# Side-chain swaps in a minibinder for a CGNR zinc finger protein

The target is a CGNR zinc finger domain-containing protein from Acidipropionibacterium, or possibly one domain of it.

Target sequence: MEFENVSGNLALDLLATLWWRRDRPRDLLAGPADVESWASSVGVRLTDAMSVDDLEDVVALRELIYRECARRLAGQIPALAPIADRHSEIASLLEIARNPPTWPQLDTAGRLHQSGPATALQSLVARSALELLDGPDAARIRECGSPRCTRLFIDRSRGKRVWCGMSTCGNREKAARWRARHPASTRA

Starting minibinder, 63 residues: MPLSDWTYEDLVALFLRRARRDLERARRAGSSGDRSEEERRRDQERNERRARRNLAKLRALLS

This is the structural model for those sequences.
């Protein structure tokens, strides 16, 4: 499984591991090995074996972030309104972020990566979420314009980015652009 | 149909269930007769730390 981490923020990349949240959802984090694979894909090397408890903690963190996004963004992203409520998840994110985050380390190729146990991964992600939601990019979070897709991403293009950037959504965009350039090739 | 399978109540239930389990494991570790006293103490402390973390998450969620 290859994770496509294209949202513009580590916390939103974690949200993208649950596909199609409103229509036959698919959770890519089915077991501890999937979390290890996702961590590697975002530059984190886990120092300990991932347990089932660690998997549950990462999934809980993902959903806490999503609920907080829904609470804050329902006015900007109408599809989030049904799951938004008044309860803030900020206290829970702060509690997770109190754990020491990952630390930098060089790999054998001389490139930096993050290292730590599962609690450090969770702290890193929670801190990323808090920084995003407390910063200017919070106003730039959008939901993918592709039907069925529920991925959130940061749009720094003043409204011009419509798709989340995943290859499956990009293929739909490429096909639409091809049809727009070749309207005479198809008779109705 | 629900937009998410994980409600606030689901998260509360998760952390509560985990805290109960960890405290029970700590109690059992402290009374195990097939391990050294030092091993029992370390295992008990590990589970108590896990329980405290889950209770702290629960407290934060309910705040």
């Amino acid at each position: 499984m290859e994770f496509e981490n294209v949202s513009g923020n580590l916390a939103l990349d974690l949200l993208a591991t649950l596909w199609w949240r409103r229509d036959r959802p698919r959770d890519l984090l089915a077991g501890p090995a999937d979390v290890e694979s996702w961590a590697s894909s975002v530059g984190v090397r886990l120092t300990d074996a991932m347990s089932v408890d660690d998997l549950e903690d990462v999934v809980a963190l993902r959903e806490l972030i999503y609920r907080e996004c829904a609470r804050r963004l329902a006015g900007q992203i109408p599809a989030l309104a049904p799951i938004a409520d008044r309860h803030s998840e900020i206290a829970s994110l702060l509690e997770i972020a109190r754990n020491p985050p990952t630390w930098p380390q060089l790999d054998t190729a001389g490139r930096l990566h993050q290292s730590g146990p599962a609690t450090a991964l969770q702290s890193l992600v929670a801190r990323s979420a808090l920084e995003l939601l407390d910063g200017p990019d919070a106003a730039r979070i959008r939901e993918c314009g592709s039907p069925r897709c529920t991925r959130l991403f940061i749009d720094r293009s003043r409204g011009k980015r419509v798709w989340c950037g995943m290859s499956t959504c990009g293929n739909r965009e490429k096909a639409a652009r091809w049809r727009a350039r070749h309207p005479a090739s198809t008779r109705a | 149909m629900p937009l998410s399978d994980w409600t606030y109540e689901d998260l509360v239930a998760l952390f509560l269930r985990r805290a109960r389990r960890d405290l029970e494991r700590a109690r059992r570790a402290g009374s195990s007769g097939d391990r050294s006293e030092e091993e029992r103490r370390r295992d008990q402390e590990r589970n108590e730390r896990r329980a405290r973390r889950n209770l702290a998450k629960l407290r934060a969620l309910l705040s």

The site is largely helical and mixes acidic and nonpolar surfaces. From the binder's first helix, R18 forms salt bridges with target D53, E56 and D57, L11 rests against target A60 and L64, and Y8 meets target H87. Binder W6, in the opening loop, also covers target A60. The second helix reaches target D57, H87, A91 and E95.

All structures and binding effects here are computed, not measured, and may be mistaken. Each mutant is made from, and compared with, the best design so far, called the incumbent.

## R to Q at position 53

Swapping R for Q at position 53 lowers predicted affinity. Binder R53, in the second helix, has no lasting contact with the target, and the mutant cannot be placed with confidence. The contacts do not explain the loss.

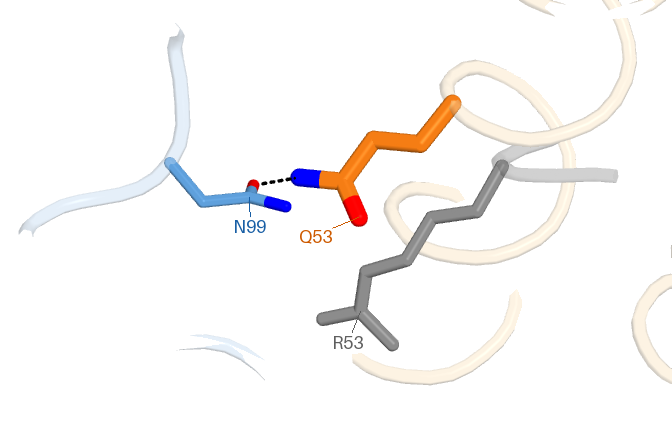
R to Q at position 53 near target N99, with the old side chain gray, the new one orange and the target blue. Only one of the repeated predictions is pictured each time, with dashes for its possible hydrogen bonds; only those that persist from model to model count as bonds in the text.

## L to F at position 14

With F in place of L at position 14, predicted binding is reduced. Binder L14 only grazes target E56 from the first helix. The mutant has no reliable pose, so a poor fit for the larger ring is only an inference.

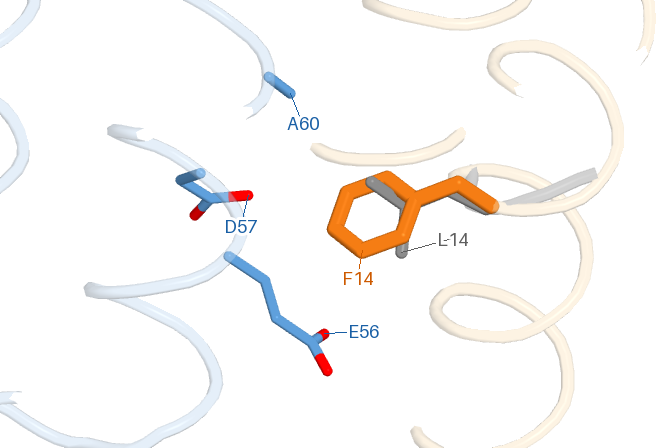
L to F at position 14, laid onto the incumbent's pose, with target E56, D57 and A60.

## A to Y at position 56

A to Y at position 56 sends computed binding sharply down. Binder A56, in the second helix, sits against target E95, while the mutant finds no convincing placement. A space that suits a methyl group may be too tight for a phenol ring.

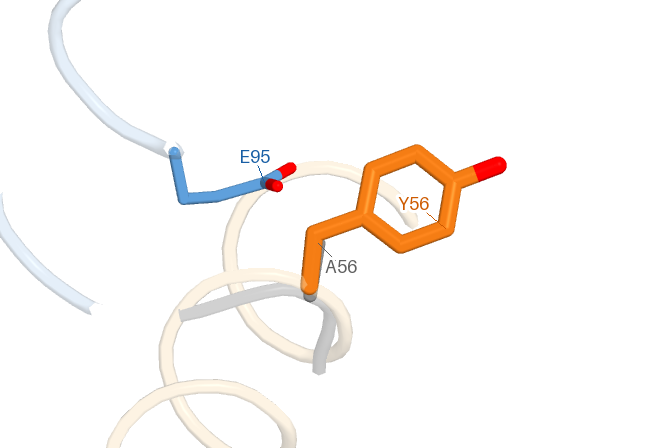
A to Y at position 56 beside target E95.

## W to I at position 6

When W becomes I at position 6, predicted affinity falls steeply. The loop tryptophan lies against target A60, and without it the binder's position is uncertain. Isoleucine is also hydrophobic, which suggests that the indole's breadth or shape matters.

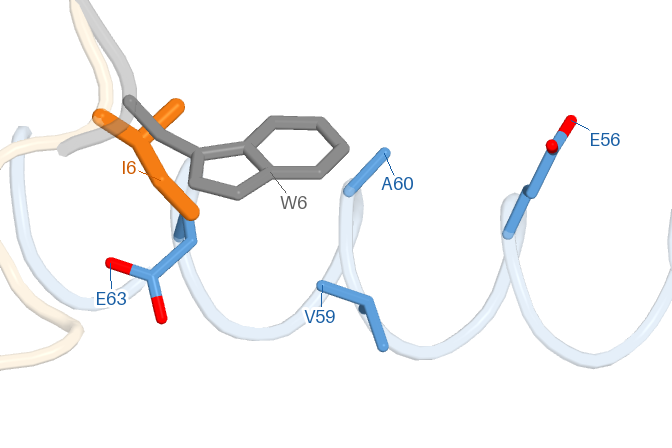
W to I at position 6, laid onto the incumbent's pose, with target E56, V59, A60 and E63.

## Y to K at position 8 and A to G at position 60

This mutant combines Y to K at position 8 with A to G at position 60, and its predicted affinity is far lower. In the incumbent, binder Y8 leans on target H87, and binder A60 on target A91 and E95. No dependable complex emerges for the mutant. Losing the ring or the methyl group could cost packing, and glycine may loosen the helix, but these effects cannot be separated.

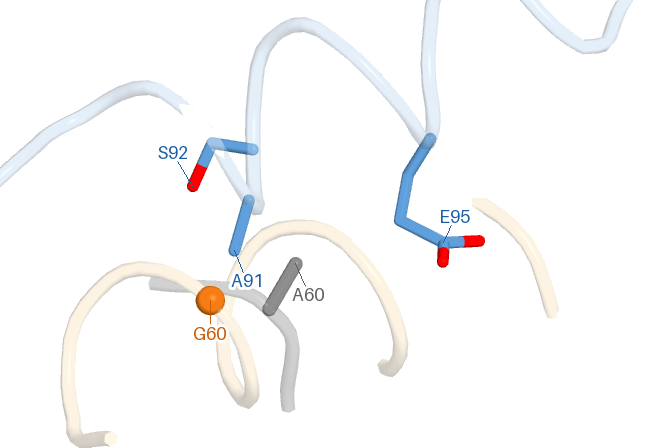
A to G at binder position 60, with target A91, S92 and E95.

## D to N at position 5

D to N at position 5 greatly improves predicted binding. Binder D5, in the opening loop, has no steady partner, whereas N5 brushes target L18, R21, P25 and E63. Binder F15 also comes to rest on target A60. The swap keeps the side chain's size and removes its negative charge, which plausibly lets the loop approach the acidic target E63. This mutant becomes the incumbent, and N5 is carried forward.

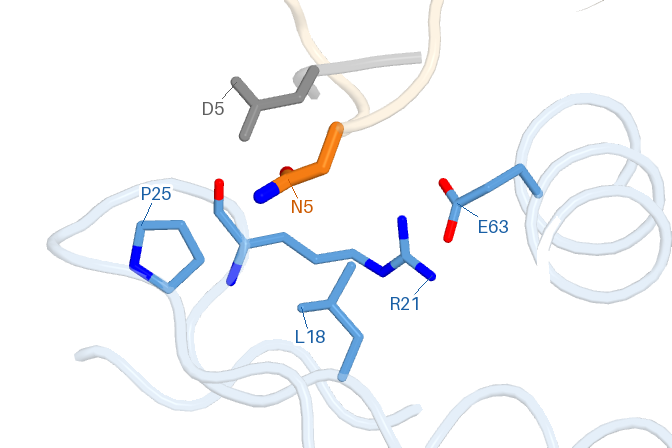
D to N at position 5, with target L18, R21, P25 and E63.

## L to K at position 14 and R to E at position 18

Together, L to K at position 14 and R to E at position 18 greatly reduce predicted binding. In the incumbent, binder L14 lies against target E56, while binder R18 pairs with target D53, E56 and D57 and hydrogen-bonds to the D53 backbone. The mutant lacks a credible pose. Glutamate would probably be repelled by this acidic cluster, though the lost leucine may also count.

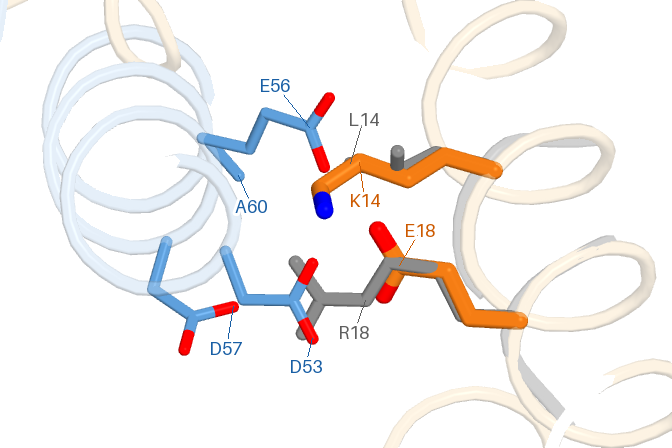
L to K at position 14 and R to E at position 18, laid onto the incumbent's pose, with target D53, E56, D57 and A60.

## S to G at position 4 and N to F at position 54

After S to G at position 4 and N to F at position 54, computed binding goes far down. Neither binder S4, in the loop, nor N54, in the second helix, holds a steady target contact, and the mutant's placement is unresolved. The contacts offer no explanation.

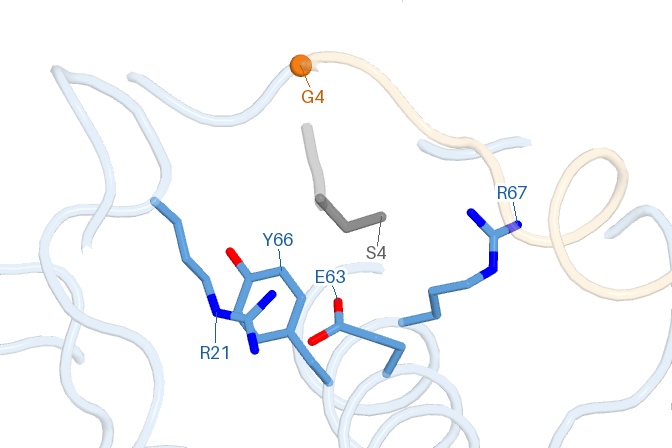
S to G at position 4, laid onto the incumbent's pose, with target R21, E63, Y66 and R67.

## Y to D at position 8

Y to D at position 8 leaves predicted affinity much lower. Binder Y8 rests on target H87, and the mutant settles into no clear pose. This lone swap shows that the position matters in the predictions, probably because a short carboxylate cannot replace a ring against histidine.

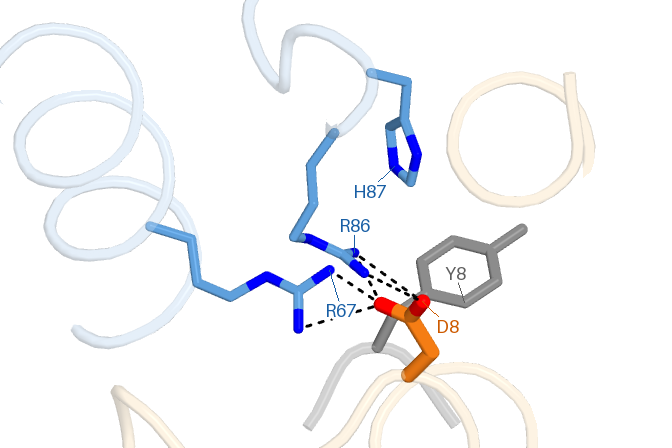
Y to D at position 8, with target R67, R86 and H87.

## Y to D at position 8 and D to S at position 34

Pairing Y to D at position 8 with D to S at position 34 also reduces predicted binding severely. Binder D34 is a loop residue with no regular target partner, and the pose is again uncertain. Losing the tyrosine against target H87 seems enough to account for the result.

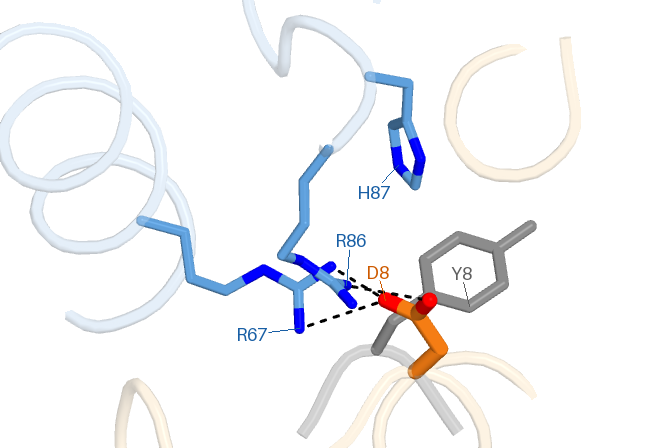
Y to D at position 8 in the double mutant, with target R67, R86 and H87.

## R to A at position 28 and R to Q at position 53

With R to A at position 28 and R to Q at position 53, predicted affinity falls a long way. Neither arginine engages the target steadily, nor does the new A28, but binder Q53 hydrogen-bonds to target N99. Binder R25 gains a salt bridge to target D53, while binder K57 trades its bridge to target D57 for packing against target I96.

New contacts, then, need not add up to a better design. The lost bridge may outweigh them, or the binder may suffer from carrying less positive charge toward an acidic site.

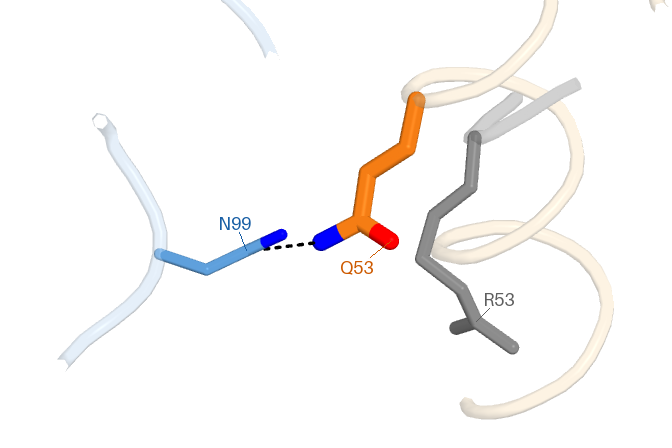
R to Q at position 53 in the double mutant, with target N99.

## E to Q at position 9 and S to N at position 63

E to Q at position 9 plus S to N at position 63 gives far lower predicted affinity. Binder position 9, in the first helix, has no steady contact in either form. The terminal S63 skims target H87, S88 and A91, and N63 skims only H87. Such small differences do not explain so large a drop.

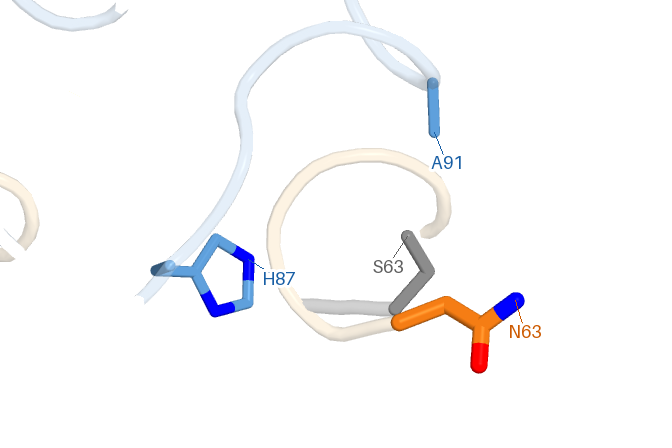
S to N at position 63, with target H87 and A91.

## L to V at position 3 and L to K at position 14

The swaps L to V at position 3 and L to K at position 14 bring computed binding down heavily. Binder L3 has no settled contact, L14 lies against target E56, and the mutant cannot be positioned reliably. Every mutant that replaces L14 has fared worse, hinting that leucine fits there better than a potential charge partner, although lysine is never tested alone.

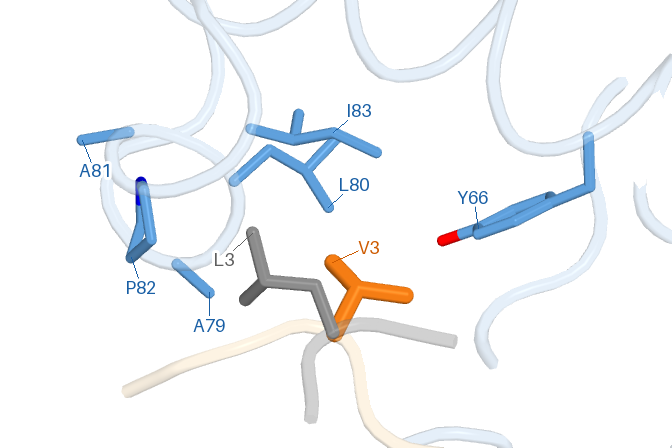
L to V at position 3, with target Y66 and A79 through I83.

## L to A at position 3 and N to D at position 5

On combining L to A at position 3 with N to D at position 5, predicted binding is strongly reduced. Binder A3 gains packing against target V59, but D5 loses the light contacts with target L18, R21, P25 and E63, and binder F15 leaves target A60. This mirrors the earlier single swap at position 5, making the restored aspartate the likely cause.

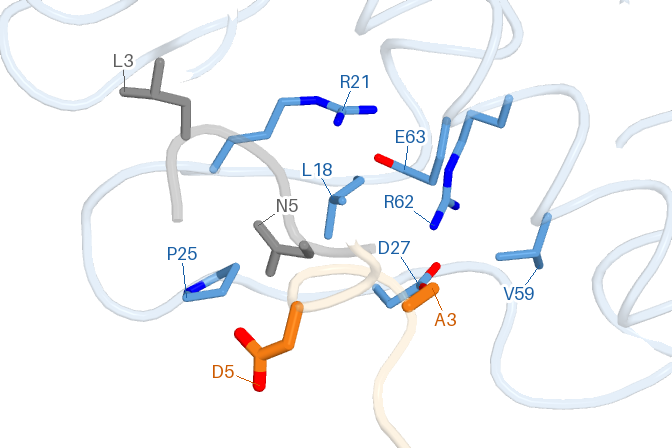
L to A at position 3 and N to D at position 5, with target L18, R21, P25, V59 and E63.

## W to M at position 6 and L to Q at position 61

For W to M at position 6 with L to Q at position 61, predicted affinity is much lower. In the incumbent, binder W6 spans target V59, A60 and E63, and binder L61 makes a backbone hydrogen bond to target H87. The mutant yields no trustworthy pose. The result fits a need for the indole, though the glutamine may share responsibility.

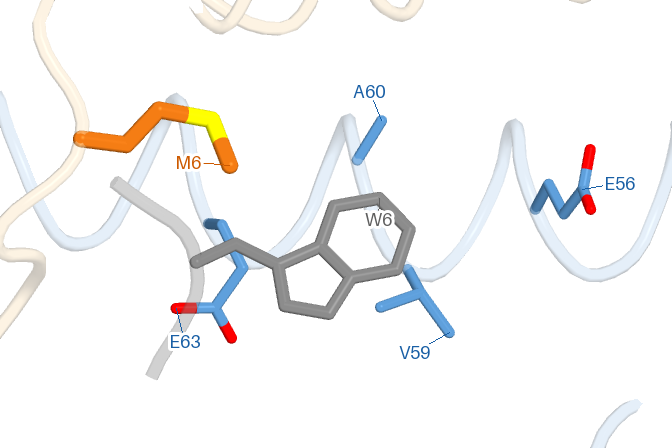
W to M at position 6, laid onto the incumbent's pose, with target E56, V59, A60 and E63.

## L to R at position 3 and S to G at position 4

With L to R at position 3 and S to G at position 4, predicted affinity rises. Binder R3, like L3, has no steady partner, while G4 comes lightly against target L18, P25 and E63, where S4 had no lasting contact. Binder M1 now nestles against target L55 and V59, and binder A56 loses its packing with target E95.

Glycine may let the loop bend closer, and arginine may complement the site's negative charge from a distance, but neither swap is isolated. The same glycine appeared in a far poorer mutant alongside F54, so a pair's outcome cannot be assigned to each member. Both swaps join N5 in the new incumbent.

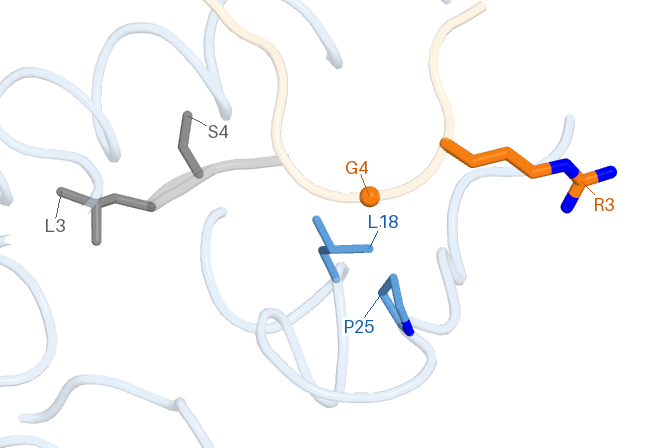
L to R at position 3 and S to G at position 4, with the old binder laid onto the new pose beside target L18 and P25.

## L to Y at position 11

Changing L to Y at position 11 makes computed binding go down sharply. Binder L11 fits against target A60 and L64, and the mutant has no well-defined placement. The longer ring and its hydroxyl probably suit this nonpolar patch poorly.

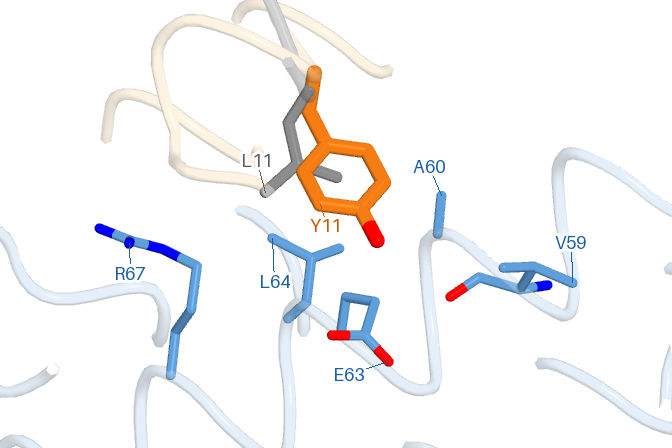
L to Y at position 11, laid onto the incumbent's pose, with target V59, A60, E63, L64 and R67.

## N to R at position 5

N to R at position 5 reduces predicted binding. In the incumbent, binder N5 now lies against target R21 and hydrogen-bonds to it, including to its backbone. Binder R5 instead rests on target I83. Since both aspartate and arginine fare worse, the position appears to prefer a compact, neutral amide.

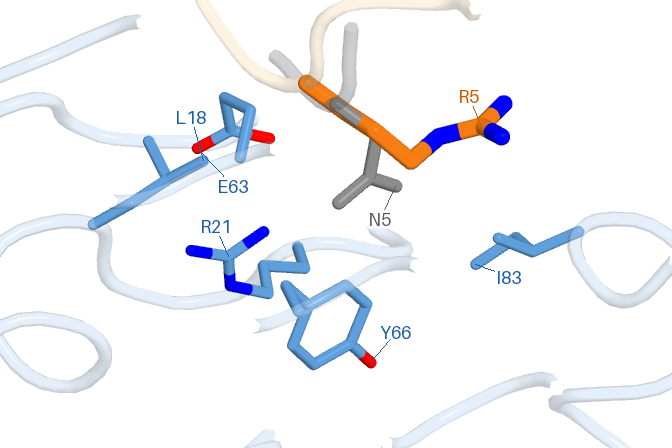
N to R at position 5, with target L18, R21, E63, Y66 and I83.

## The resulting design

The best design carries L to R at position 3, S to G at position 4 and D to N at position 5. Its predicted affinity is far higher than that of the start, and its interface is modelled with confidence.

Final sequence: MPRGNWTYEDLVALFLRRARRDLERARRAGSSGDRSEEERRRDQERNERRARRNLAKLRALLS

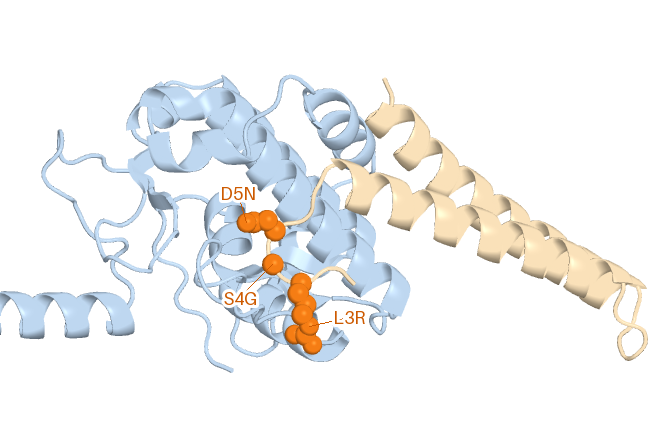
The whole final complex, with the target pale blue, the binder pale orange and the side chains that differ from the start as orange spheres.

## What this target wants from a binder

The predictions favor positive side chains facing target D53, E56 and D57. Binder R18 is central, with binder R21 and K57 adding salt bridges, though none is tested alone. Beside these charges they favor well-fitted hydrophobic groups: tryptophan at binder position 6 over target V59, A60 and E63, leucine at 11 against target A60 and L64, and leucine at 14 along target E56. Binder M1 and F15 extend this surface, and tyrosine at 8 covers target H87.

In the opening loop, the favored arrangement is asparagine at 5, hydrogen-bonding to target R21, preceded by the arginine and glycine pair. In the second helix, alanine at 60 lies close to target S92 and E95, and binder L61 adds backbone hydrogen bonding.

The predictions argue against acidic residues at binder positions 5 and 8, and probably 18, against aromatic rings at 11, 14 and 56, and against smaller substitutes for W6. They also favor keeping binder R53, a reminder that a residue with no visible partner is not necessarily free to change.